# A helical minibinder against a Verrucomicrobiota regulator

Let's begin with a phenylalanine, an aromatic ring on a target helix with a glutamate, an arginine and a glutamine for neighbours. It belongs to an HTH-type transcriptional regulator from Verrucomicrobiota, which we approach with a 76-residue minibinder. Every structure and effect here is a model's prediction, plausible but untested by experiment.

Here is the target: MTGPGAAAAEGELTPARRAFVETWGEMGSRWGISRTMAQIHALLMTQESPLSTDEIMELLQISRGNANMNLRELVAWSLVRKVVRLGERKDFYEAEKDIWKIFCNIVRERKRREITPLLEAFKELRGKAADSAEPPAFQEQLAELERFVRQAHQAMDKLSRLDNAHFIPFLLRTLDRKED

And here is the starting binder: DDDDDPEEVRRLFEKFLDATSYEDKVELMKAVKRAVLRDPDFKAAVRDSPENRRLVEEILELTIQMLKKLLWFEKQ

Predicted complex (target, then binder):
Amino acid sequence: MTGPGAAAAEGELTPARRAFVETWGEMGSRWGISRTMAQIHALLMTQESPLSTDEIMELLQISRGNANMNLRELVAWSLVRKVVRLGERKDFYEAEKDIWKIFCNIVRERKRREITPLLEAFKELRGKAADSAEPPAFQEQLAELERFVRQAHQAMDKLSRLDNAHFIPFLLRTLDRKED
Amino acid sequence: DDDDDPEEVRRLFEKFLDATSYEDKVELMKAVKRAVLRDPDFKAAVRDSPENRRLVEEILELTIQMLKKLLWFEKQ
């Protein structure tokens, strides 16, 4: 009878992976996503193979409902994808591992969830201001605010579409500040 | 400075970050755009991707337009 010393081989996180999952969860929470969502994302980023929902539940000690809700969000953000394995009835999940693709997917989803509704709000506000015969200076200010937000939306869209296989080294060199 | 400064893009971008007026930031970002588009390492990185080159050019132009808008707001 093999003793408890086999627990690390049966799906317990190493101390380093546990620390990463916990740290990523805290940072994600500060950026306005659920702590559990960020922890599942971090867990899957550490894995060499896809995990089933049951394995995620066991490793993070979360309920099936909590796991499923957050996995659905991670798939919607394109940070995680569902994997169908031939001959398996279970759903398996794996994370996107390319850091640039992760960044682009986050930018795309933030644009969709936050900036697009702001643009629609500006369109409605400008309509109200025109209908109310508001002063031209106020109407011009609203139009310029909408244009600025629209340009930000377009820049985020274009940034999220960059294919980066050879581009990231150039970008990183360009953005590094020289030392004093 | 050197005519063939391999750090031209980074140097210009640092000047842009350090500039305190939107007038200067607009002109520096125009210079950054020109330097990026002619940089040999950038050209190599996008050689097989005209779409990436176009997207970068458009992002840089949008940045210039947004800076001009910030200048407009400052003058109000």

Our phenylalanine is target F148. The binder's fourth helix runs past it, along target residues E140 to F167, while the earlier helices and a loop meet the stretch from F167 to K178. Mutations are always in the binder, and each mutant is built on and compared with the incumbent, the best design so far.

## The two ends of the site

We first try V9R, E14R and F42M, and predicted affinity is far lower. In the incumbent, V9 rests on target T174, E14 hydrogen-bonds to the backbone of K178, and F42 lies against F167 and F170. The mutant cannot be placed reliably, so we can only suspect the lost ring or the positive charge added near a basic stretch.

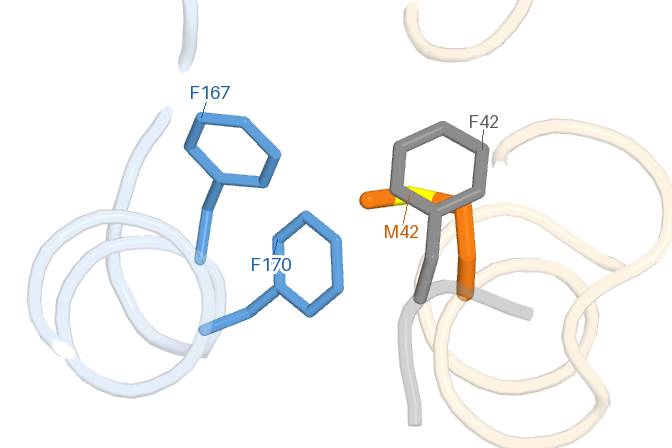
F42M is overlaid on the earlier pose beside target F167 and F170, with the old side chain gray, the new one orange and target residues blue. These views use one predicted model apiece and draw its polar contacts as dashes; the text counts only contacts that most of the models share.

Next come F13W and K69V, which together are expected to help. Either ring at 13 touches target L175. Valine at 69 gives up a salt bridge to target E144 but still packs against E144 and F148, and it contacts R147 without lysine's like charge. Relief of that repulsion may matter, though neither mutation is tested alone. Both carry forward.

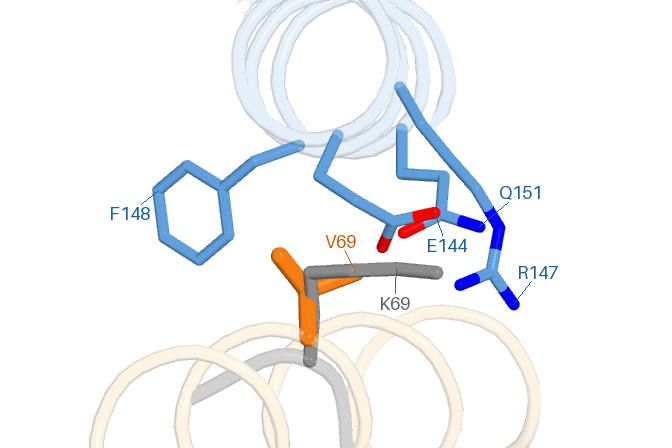
K69V is shown among target E144, R147, F148 and Q151.

With E14D and V69F, computed binding goes down sharply. Aspartate at 14 trades the backbone hydrogen bond to target K178 for a salt bridge to R177. Phenylalanine at 69 touches target L145 in place of R147, while binder W72 loses E140 and Q141. Perhaps the larger ring displaces that end of the helix.

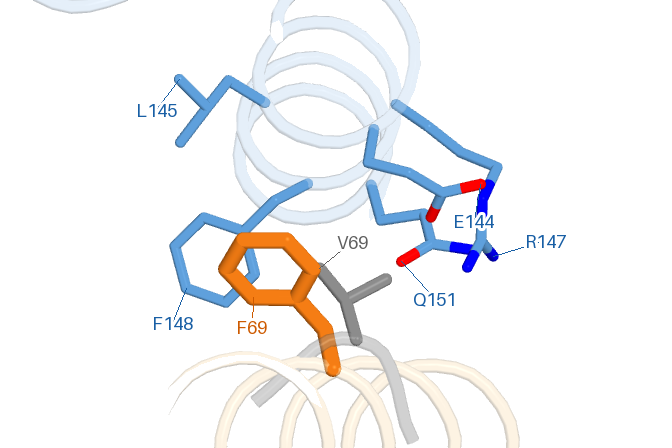
V69F faces target E144, L145, R147, F148 and Q151.

## Around target K158

Now take E58Y, L62F and V69W: a large predicted loss. In the incumbent, E58 forms a salt bridge with target K158, L62 lies across Q151, Q154, A155 and K158, and V69 sits by F148. No dependable arrangement emerges for the mutant. Aromatic crowding and the missing charge are both plausible causes.

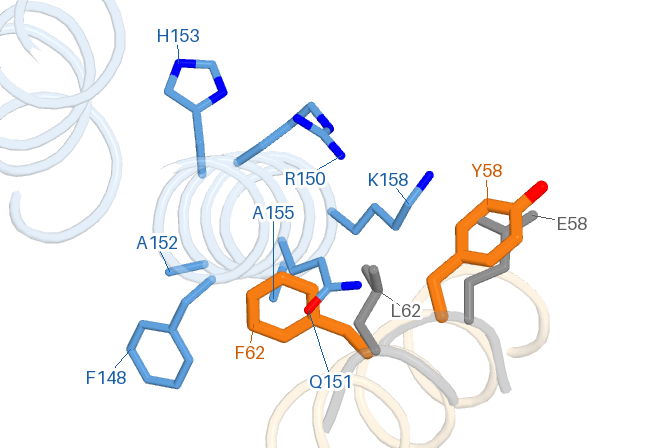
L62F and E58Y are laid onto the earlier pose near target Q151, A155 and K158.

The pair D39I and I59L is predicted to destabilize the complex greatly. Loop position 39 keeps target F170 but loses a salt bridge to R173, while leucine at 59 keeps K158 and L159 and adds A155. Elsewhere, binder A45 gains contact with F170 as V36 loses it, and binder E14 and D18 lose interactions with R177. The broken salt bridges may outweigh the new packing.

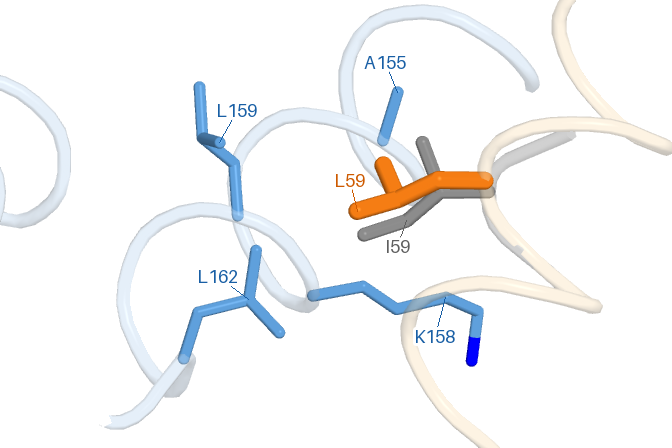
I59L appears with target A155, K158, L159 and L162.

What about L55I with E58K? Predicted affinity is much lower. The incumbent's L55 nestles against target K158, R161 and L162, and E58 pairs with K158. We have no trustworthy picture of the new contacts, but a lysine facing a lysine suggests repulsion.

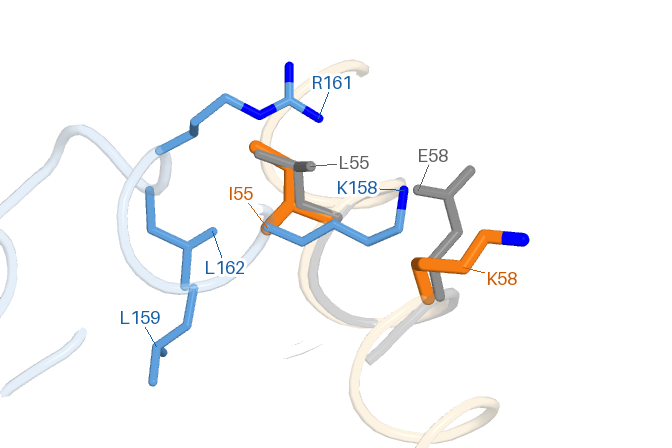
L55I and E58K are superimposed on the earlier pose by target K158, L159, R161 and L162.

## The aromatic patches

The mutant carrying A45R and L70F is expected to hurt binding badly. A45, on the third helix, only grazes target N164 and H166, whereas L70, on the fourth, leans on F148. Both replacements are larger and might crowd the interface, but the mutant's placement is too uncertain to tell.

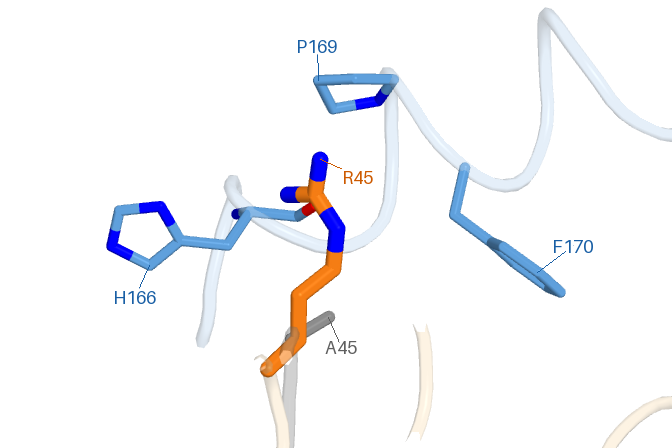
A45R is set on the earlier pose beside target H166, P169 and F170.

For V46I with L70R, the predicted loss is also large. Position 46 stays marginal, brushing target N164 instead of F167. Arginine at 70 gives up leucine's contact with target F148 and finds no lasting partner, which makes it the likelier cause.

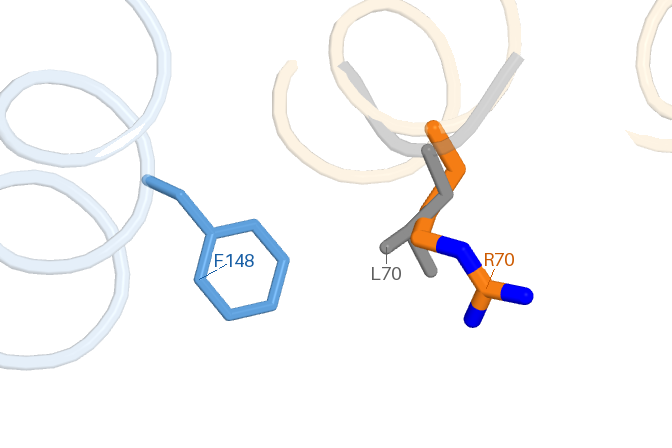
L70R is drawn with target F148.

## Polar contacts along the fourth helix

Shorten two glutamates, E51D and E58D, and computed binding falls steeply. The originals form salt bridges with target R161 and K158, respectively. Aspartate keeps the charge, so reach may be the issue, although there is no reliable mutant structure to check.

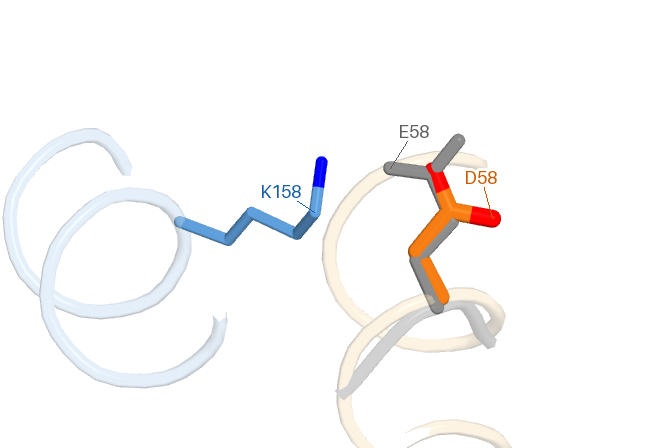
E58D is overlaid on the earlier pose opposite target K158.

Now combine D41V, L62N and V69S, and predicted affinity is higher. Valine at 41, on the third helix, gives up a salt bridge to target R173 but still touches it and adds F170. Asparagine at 62 hydrogen-bonds to target Q151, Q154 and K158, polar residues that leucine merely lay against. Serine at 69 hydrogen-bonds to target E144 and stays against F148, and binder Q65 gains packing on Q151. Better polar matching may explain the result. This mutant becomes the incumbent.

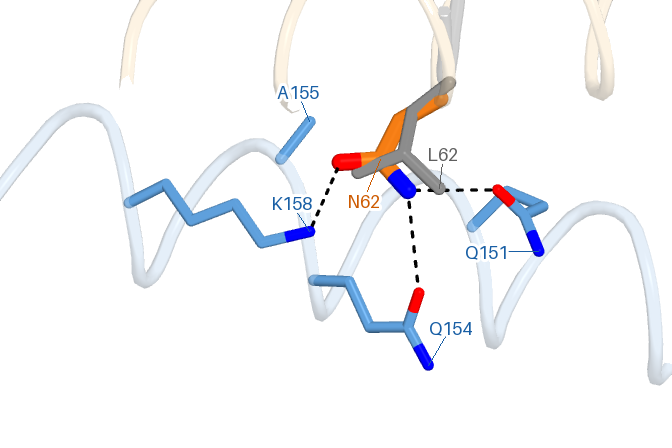
L62N sits among target Q151, Q154, A155 and K158.

## The surroundings of target F170 and F148

D39N with F42H is predicted to destabilize the complex. Position 39 still meets target F170, histidine at 42 still meets F167 and F170, and binder V46 even gains packing on F167. So the contacts don't explain the loss, though a more polar ring may suit those phenylalanines less well.

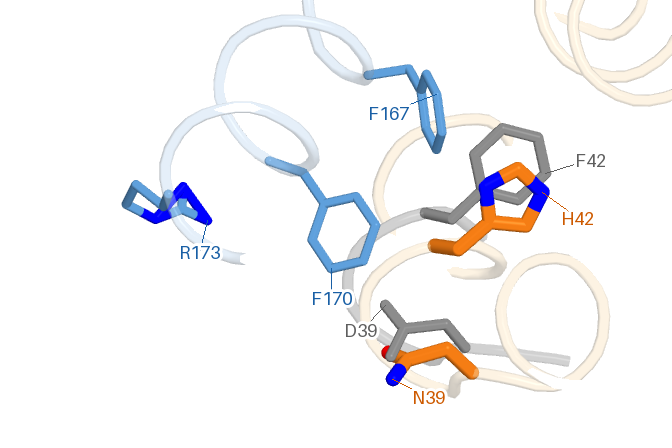
F42H and D39N are shown with target F167, F170 and R173.

Put D39N with V46A and M66L instead, and computed binding goes down. Position 39 keeps target F170, position 46 loses its faint touch on N164, and leucine at 66 retains methionine's partners, F148, Q151 and A152. Binder W72 adds a hydrogen bond to E140. No clear cause stands out, and since this mutant shares D39N with the previous one, that mutation could contribute to both losses.

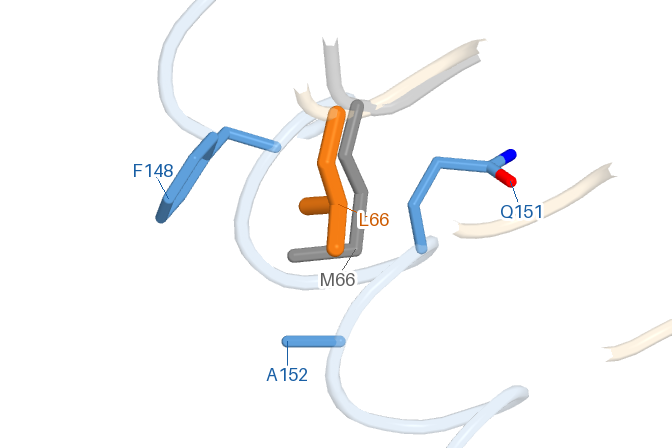
M66L faces target F148, Q151 and A152.

Together, D39V, S69L and L70M bring a heavy predicted loss. The incumbent has D39 on target F170, S69 on E144 and F148, and L70 on F148. Leucine cannot make serine's hydrogen bond and needs more room, but without a credible fit for the mutant, any explanation is conjecture.

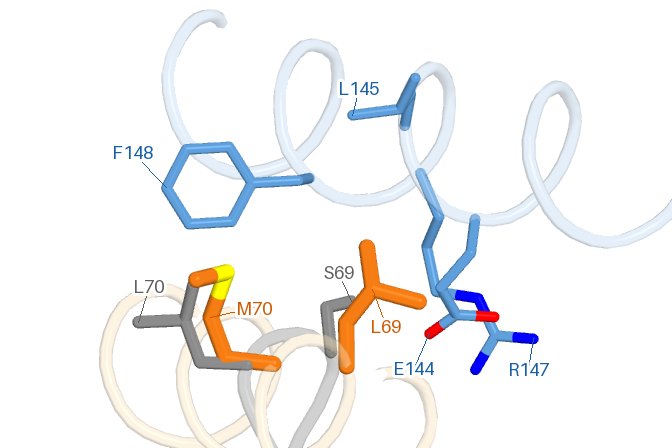
S69L and L70M are placed on the earlier pose near target E144, L145, R147 and F148.

Then we try V41D and S69V, and predicted affinity is essentially unchanged, so the incumbent stays. Aspartate exchanges target F170 for the R173 salt bridge, and valine exchanges the E144 hydrogen bond for contact with R147. Notice that this mutant differs from the previous incumbent only by L62N. That points to the asparagine as the main source of the earlier predicted gain.

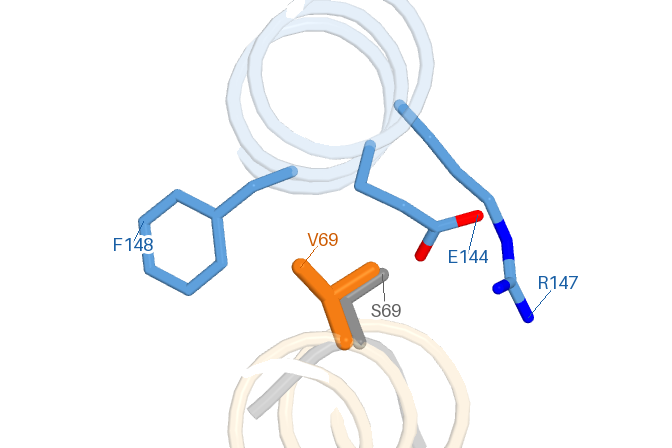
S69V appears beside target E144, R147 and F148.

R10I with L70Q is expected to hurt a great deal. On the first helix, isoleucine at 10 touches target T174 but loses arginine's hydrogen bond to the R173 backbone, along with its like-charge approach to K178. Glutamine at 70 still reaches target F148, now offering the ring a polar side chain, and binder N62 loses packing on Q154. Either mutation could be responsible.

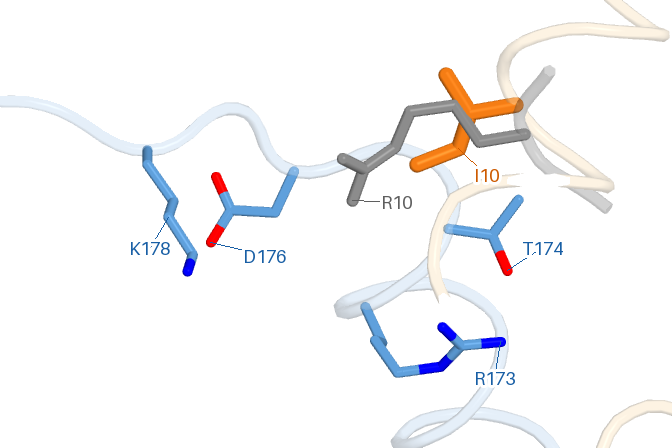
R10I is drawn with target R173, T174, D176 and K178.

## The whole interface

The best design overall carries F13W, D41V, L62N and K69S relative to the start. Its predicted affinity is far higher, and its interface is modelled with confidence.

Here is its sequence: DDDDDPEEVRRLWEKFLDATSYEDKVELMKAVKRAVLRDPVFKAAVRDSPENRRLVEEILENTIQMLKSLLWFEKQ

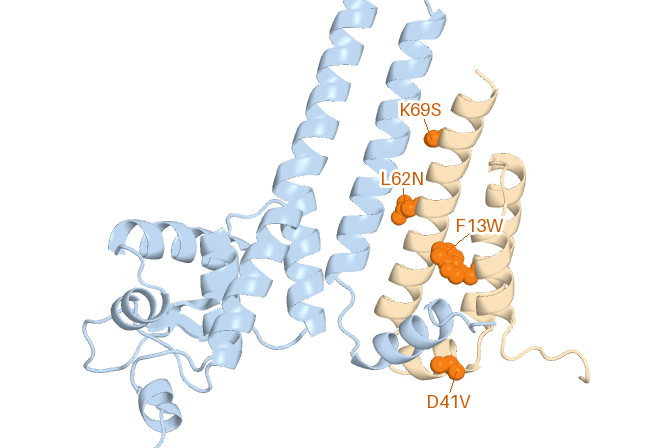
The final complex shows the target in pale blue and the binder in pale orange, with side chains that differ from the start as orange spheres.

So what does this target want? The predictions favor a fourth helix that matches the changing chemistry along the site. The clearest case is asparagine at binder position 62, hydrogen-bonding to target Q151, Q154 and K158. More tentatively, because mutations come in groups, they favor glutamates at 51 and 58 to reach target R161 and K158, and a compact serine or valine at 69. They also favor keeping the binder's hydrophobic contacts: L55 and I59 along target K158, M66 and L70 on F148, and F42 on F167 and F170. Position 41 appears to accept valine or aspartate, while the best design retains R10 and D39.

The same predictions argue against large hydrophobic groups at 69, shortening or reversing the acidic side chains, and replacing the leucine at 70, whether with a charged, polar or other hydrophobic residue.